The target was a YdhG-like domain-containing protein from Actinomycetes.

Target sequence: MRKQPVPVEVENYFDDLLPAARAVLYPVIDAVRDAMPPGYELGMHFGMPGWVIPLTRYPKTYNGQPLAYVSLAAQKNYHSLYLMGLYSNPARDAAFRAEWAATGRALNMGKSCLRFRSLADVDLDIIARTVAGTSVHDYLGEYERIKHPS

Starting minibinder: GDDLVDEFVKLLKKVIRENENSEEIYKFLEKLEKNFKEFDDEELEKLAKKIVKDEKDVKEFLELLKQIKNYDDDDAKAMFMAIQLYLEFIPER

Predicted starting complex, target first:
Amino acid sequence: MRKQPVPVEVENYFDDLLPAARAVLYPVIDAVRDAMPPGYELGMHFGMPGWVIPLTRYPKTYNGQPLAYVSLAAQKNYHSLYLMGLYSNPARDAAFRAEWAATGRALNMGKSCLRFRSLADVDLDIIARTVAGTSVHDYLGEYERIKHPS
Amino acid sequence: GDDLVDEFVKLLKKVIRENENSEEIYKFLEKLEKNFKEFDDEELEKLAKKIVKDEKDVKEFLELLKQIKNYDDDDAKAMFMAIQLYLEFIPER
């Protein structure tokens, strides 16, 4: 599968990081890029690199910004991966947490924010499968149902 | 932590519904995400009053910001990032 080109503003974000942070985050972002379903576009949103559904595809967002699917933030004491497909779907969130627990690895996670300090803290296969598992079509359907519950 | 983010998102949804000012709210959140610890209480109050009209809501808004100030820069930044992402998923009226 061919990777999307990395926009210059995303490259600049990573170029400004310390080498130790890049060493952790490059394998994570590469795994996410490789697994990303069609239709999500990489860019800078909310001060962090992330994959979104562009406004040309879905303009009806609450904030007038492209709807975010996966976002990644480098921080001083840890890094964060936002998996919004888990936020939109409680069953998917539960499955992710169960699969992670089965590895024996600790999970440091808020609602949909996976926190990690090193590659030893994460299972890249689980992350990749999770990212690959929600098409644009399904994610938009979940978003619409959350916005308009019945 | 996560509860504080949820309370802030809930308040911001109310403010957006009442004032139809989502663009202003997101610009405000972006400023906070980048520079929160550099704002003093007077600056925060001025910014909040530009986007929040109800005096009771301004009070709650500032109380939540004061609570976030008790977190270190890393955690405060993460809270504002999460607020921006989660704000999209709260049900409409």

All structures and outcomes here were computed rather than measured, so every effect on binding is a prediction.

Y26K in helix 2 and F89R in helix 5 together ranked worse than the starting design, which remained the current lead. Binder Phe89 had sat among target Leu67, Met84, Tyr87, Tyr139, Tyr143 and Ile146. Arginine hydrogen-bonded to target Ser88 and Tyr139 but lost much of that packing, suggesting a poor fit for charge in this largely hydrophobic pocket. Binder Lys26 also gave up target Phe46 and Asn63, and the pose shifted, so neither substitution could be blamed alone.

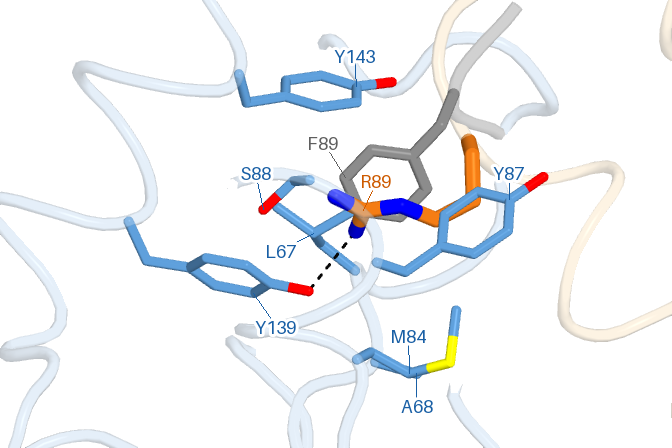
F89R, old side chain gray and new orange, with target residues including Met84, Tyr87 and Tyr139 in blue. Only one of the repeated predictions is pictured each time, with dashes for its possible hydrogen bonds; a bond that most other predictions lack is treated as absent in the text.

E92Q, in the binder's C-terminal loop, ranked about the same and was not kept. Glutamine preserved the backbone hydrogen bond with target Lys147 and the contact with His148. The salt bridge to Lys147 disappeared, apparently at little cost.

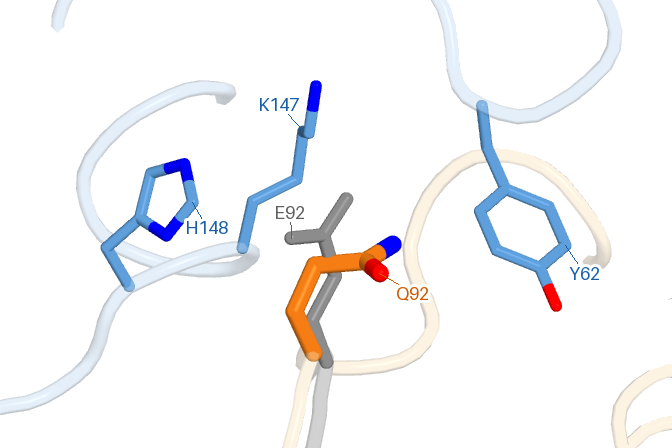
E92Q beside target Tyr62, Lys147 and His148.

With Q84Y in helix 5, the design ranked better and became the current lead. Both glutamine and tyrosine lay against target Phe46, but an aromatic ring probably offered it a better nonpolar surface. Binder Leu29, Glu33 and Met81 also closed around that phenylalanine, while binder Leu85 lost touch with it.

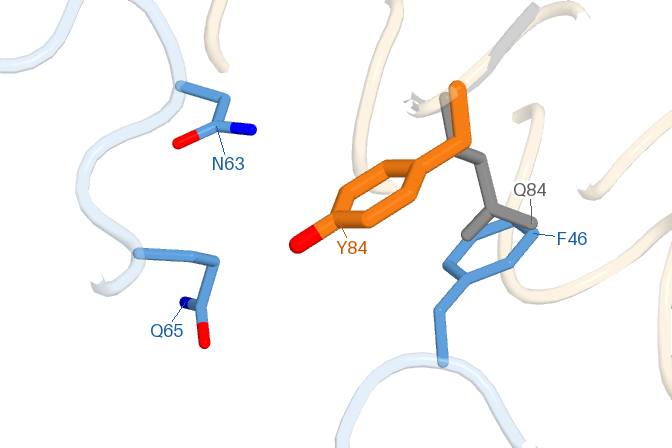
Q84Y with target Phe46, Asn63 and Gln65.

The helix 2 pair E23K and E33K ranked better, and both were carried forward. Binder position 23 had no stable target contact before or after. Binder Lys33 still lay against target Phe46 and added a hydrogen bond to its backbone, a plausible source of the gain, though it was not tested alone.

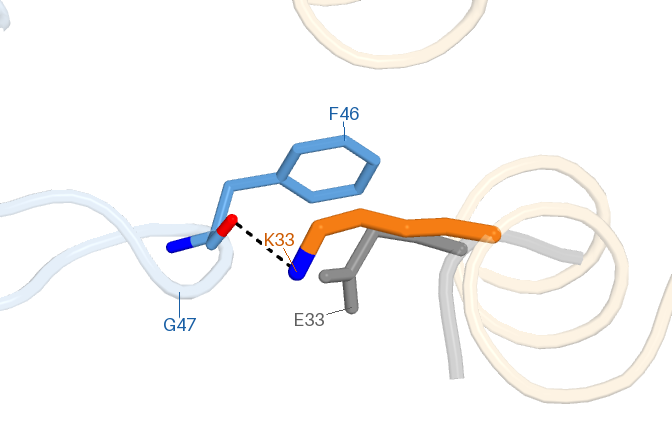
E33K next to target Phe46 and Gly47.

A variant combining E88V, F89R and I90V, around the end of helix 5, ranked worse and was dropped. Binder Glu88 had hydrogen-bonded to target Tyr143 and the backbone of Tyr62 and Asn63, which a valine side chain cannot do. Binder Arg89 again touched less of the pocket, and Val90 lost a backbone hydrogen bond to target Tyr62. Any of these losses could have contributed.

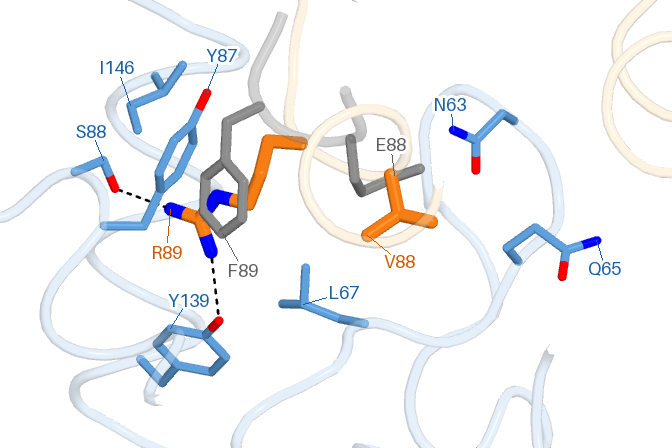
F89R and E88V among target Gln65, Leu67, Tyr87 and Tyr139.

Y26R and L29M in helix 2, together with F89Q, ranked worse than the current lead. Binder Arg26 traded target Asn63 for Gln65, while binder Met29 stayed against target Phe46. At binder position 89, glutamine hydrogen-bonded to target Tyr139 and the Ala68 backbone but no longer reached Tyr143 or Ile146. Polar bonds seemed a poor exchange for hydrophobic packing there.

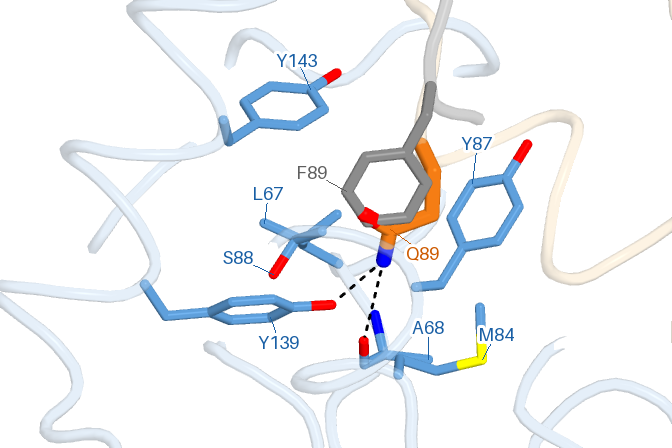
F89Q with target Ala68, Met84, Tyr87 and Tyr139.

The design ranked worse with K33M, A78L and I90W, so none was kept. Methionine lost the hydrogen bond to the target Phe46 backbone, while tryptophan retained isoleucine's contacts with target Tyr62. Binder Leu78, in helix 5, reached target Gln75, Tyr78, Tyr82, Cys113 and Arg115. The missing bond or the added bulk on that partly polar surface may have been responsible.

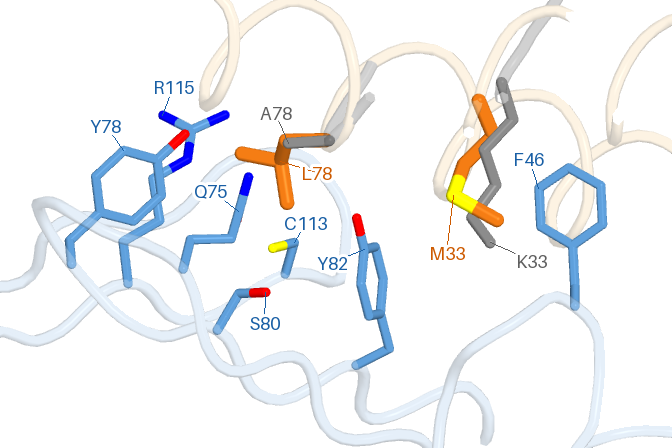
A78L and K33M with target Phe46, Tyr78, Tyr82 and Arg115.

Y26S with Y86Q left the ranking essentially unchanged, and the current lead stayed. Binder Tyr86, in helix 5, had rested against target Met84, Tyr87 and Lys111 and bonded to the backbone of Ser112 and Cys113. Glutamine kept the Tyr87 contact and a bond to Ser112, while binder Ser26 only grazed the target. Neither binder tyrosine appeared essential.

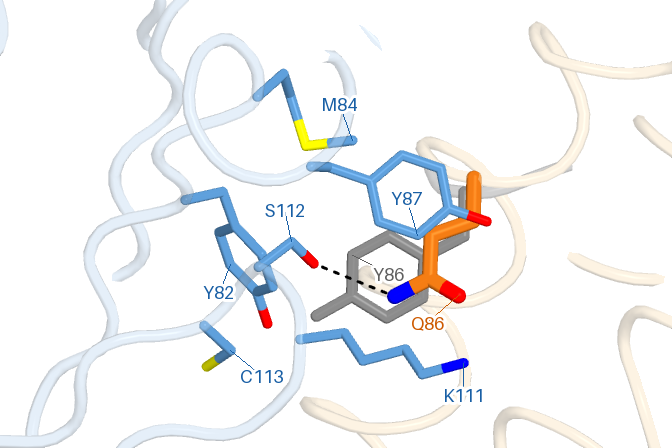
Y86Q near target Tyr87, Ser112 and Cys113.

Y84D alone ranked far worse, and tyrosine was retained. Aspartate still touched target Phe46, but binder Leu29 and Glu30 no longer did. A short, charged side chain is costly to shield from water, and it probably disrupted the cluster around that ring.

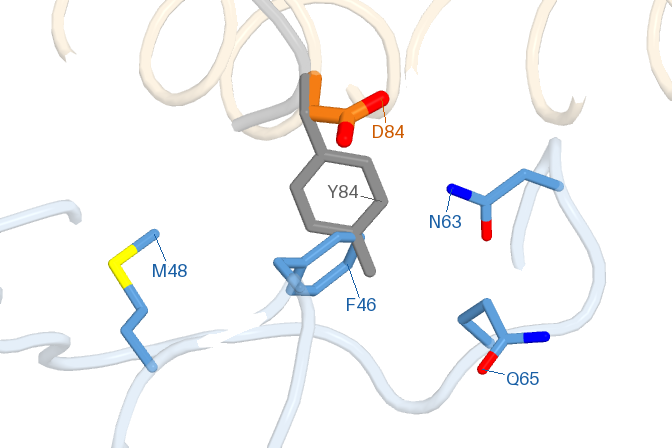
Y84D beside target Phe46 and Met48.

F89L plus I90A ranked about level with the current lead and was not adopted. Binder Leu89 still met target Met84, Tyr87, Tyr139 and Tyr143, suggesting that the pocket needed a hydrophobic side chain more than a ring. Binder Ala90 let go of target Tyr62 without an evident penalty.

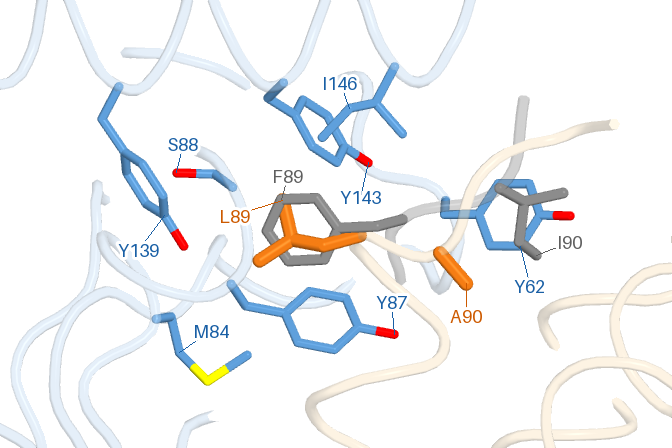
F89L and I90A with target Tyr62, Tyr87, Tyr139 and Tyr143.

For M81F in helix 5, the ranking hardly moved, and methionine stayed. Phenylalanine kept the contacts with target Phe46 and Met48 and added Ser71 and Tyr82. Losses elsewhere, including the salt bridge from binder Asp6 to target Lys111, may have offset the extra packing.

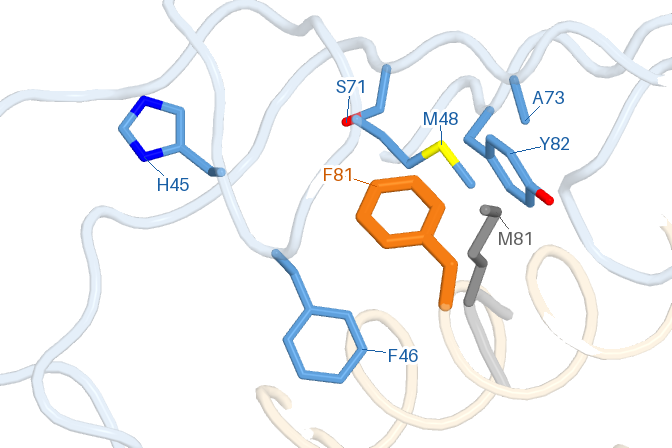
M81F among target Phe46, Met48, Ser71 and Tyr82.

M81R, Y84P and E88Q, all in helix 5, ranked worse and were discarded. Binder Arg81 lost target Phe46, and proline removed the aromatic ring at position 84 while possibly straining the helix. Binder Gln88 bonded to the target Ala68 backbone instead of Tyr62, Asn63 and Tyr143. These effects could not be separated.

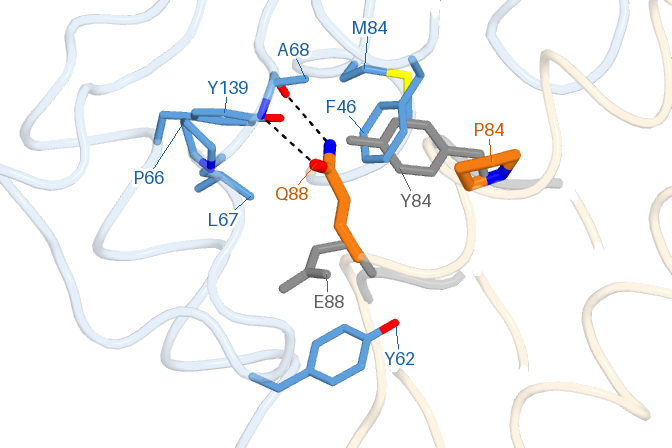
E88Q and Y84P with target Phe46, Tyr62, Leu67 and Ala68.

Pairing S22G in helix 2 with Y86L made no real difference to the ranking, so the current lead stood. Glycine lost serine's hydrogen bond to the target Tyr62 backbone, and leucine held only target Tyr87. As with glutamine at binder position 86, that contact may have sufficed.

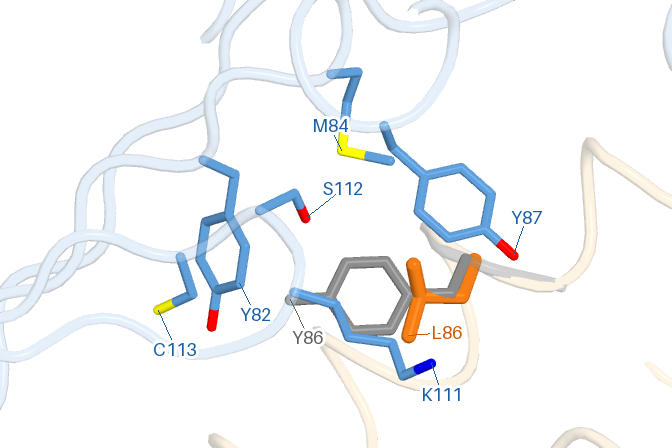
Y86L near target Met84, Tyr87 and Lys111.

The variant carrying I16M in helix 1 and Y86G ranked worse and was set aside. Binder Met16 made firmer contact with target Tyr62, but binder Gly86 scarcely reached target Tyr87. Since glutamine and leucine had been tolerated there, the likelier cause was the absence of a side chain, or glycine's tendency to loosen helices.

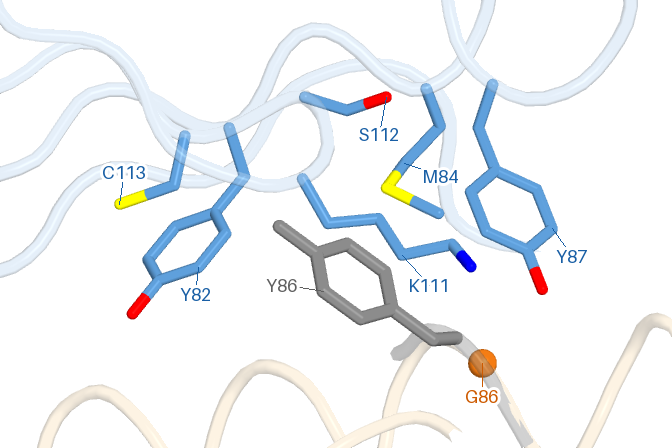
Y86G with target Met84, Tyr87 and Ser112.

Together, Y84M and E88S ranked worse than the current lead. Methionine still lay against target Phe46, though without a ring. Serine was apparently too short to maintain glutamate's hydrogen bonds to target Tyr62, Asn63 and Tyr143. Either substitution could have accounted for the decline.

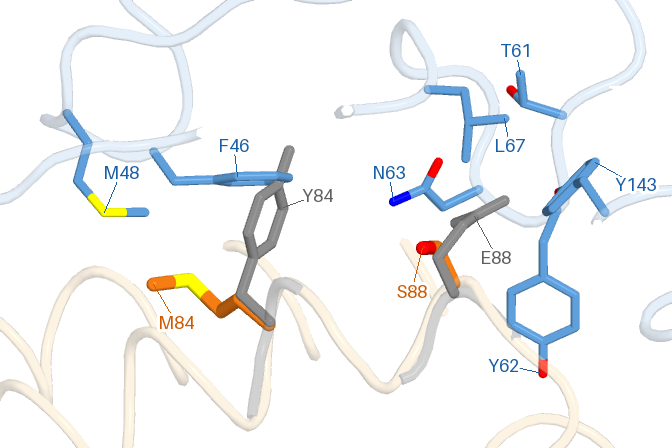
E88S and Y84M beside target Phe46, Tyr62, Asn63 and Tyr143.

K33R, D74R and E92R ranked better, and this variant became the current lead. Binder Arg33 kept the bond to the target Phe46 backbone and extended to Gly47. Binder Arg74, early in helix 5, gave up aspartate's bonds to target Gln75 and Lys76 and only brushed the surface near Asp16, where its charge may have helped. Binder Arg92 left target Lys147 and His148 and formed a backbone hydrogen bond to target Tyr62. The contacts did not single out a cause.

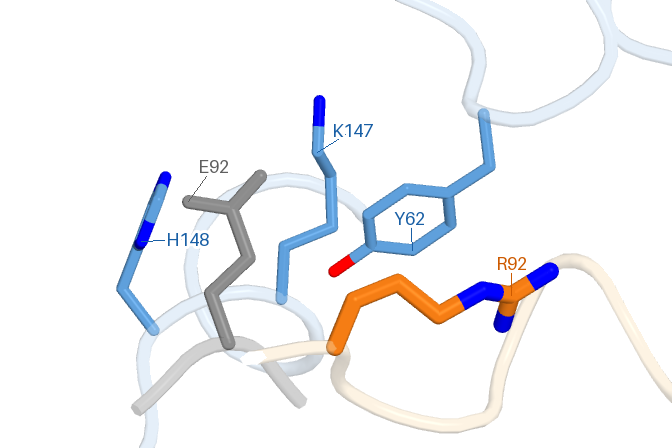
E92R with target Tyr62, Lys147 and His148.

With R74D and R92P, the design ranked worse, so both arginines stayed. Aspartate regained hydrogen bonds to target Gln75 and Lys76, while proline exchanged target Tyr62 for Lys147 and Pro149. Lost positive charge, the lost Tyr62 bond or a stiffer tail might have outweighed the restored contacts.

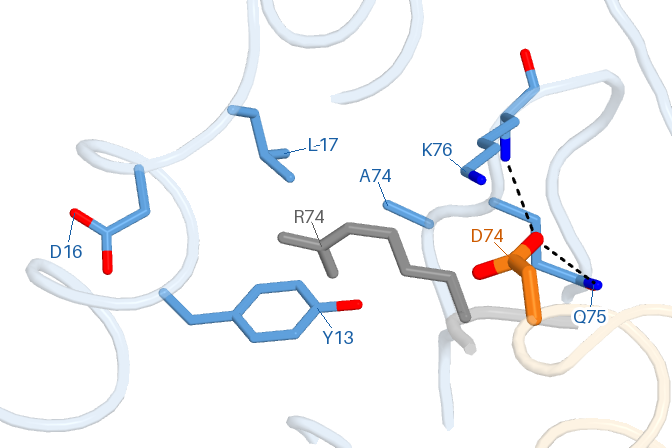
R74D near target Asp16, Gln75 and Lys76.

D6E, S22G and D75E, in helices 1, 2 and 5, ranked worse and were not kept. Binder Glu6 touched target Lys111 without aspartate's salt bridge, and binder Glu75 bonded to target Tyr78 instead of Gln75 and Lys76. Glycine weakened the contact with target Tyr62 but had been tolerated earlier, making the longer acidic side chains the likelier cause.

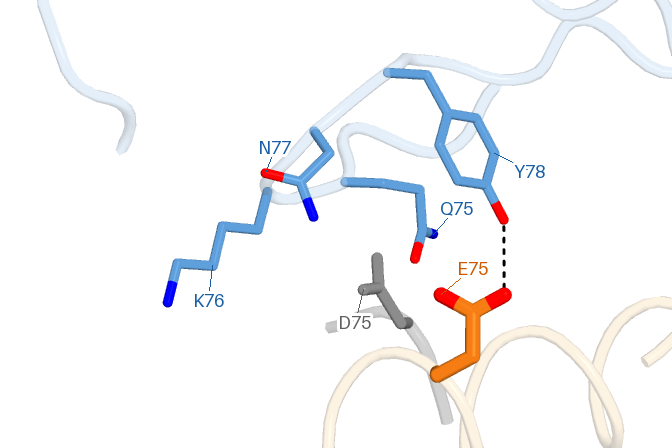
D75E beside target Gln75, Lys76 and Tyr78.

The best design overall carried E23K, E33R, D74R, Q84Y and E92R. It ranked far better than the start, and its interface was predicted with confidence.

Final sequence: GDDLVDEFVKLLKKVIRENENSKEIYKFLEKLRKNFKEFDDEELEKLAKKIVKDEKDVKEFLELLKQIKNYDDRDAKAMFMAIYLYLEFIPRR

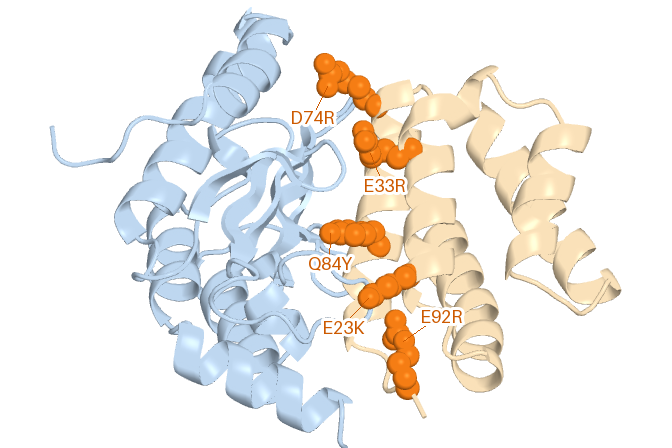
The final complex, target pale blue and binder pale orange, with side chains that differ from the start as orange spheres.

The predictions favored a binder that enclosed target Phe46. Tyrosine at binder position 84 was the only gain traced to a single substitution, and binder Leu29, Phe80 and Met81 added nonpolar surface around the same ring. The better-ranked designs also had lysine or arginine at position 33, bonded to the target backbone there. Binder position 89 appeared to need a sizeable hydrophobic side chain, phenylalanine or leucine, for the pocket lined by target Met84, Tyr87, Tyr139 and Tyr143. At binder position 88, glutamate was favored, bonding to target Tyr62, Asn63 and Tyr143, although it was never replaced alone.

More tentatively, the predictions favored keeping binder Asp6 and Asp75, arginines at 74 and 92, and a side chain at 86 able to reach target Tyr87. They argued most strongly against aspartate at 84. Arginine or glutamine at 89, glycine at 86, leucine at 78 and proline at 84 or 92 appeared only in combinations that ranked worse.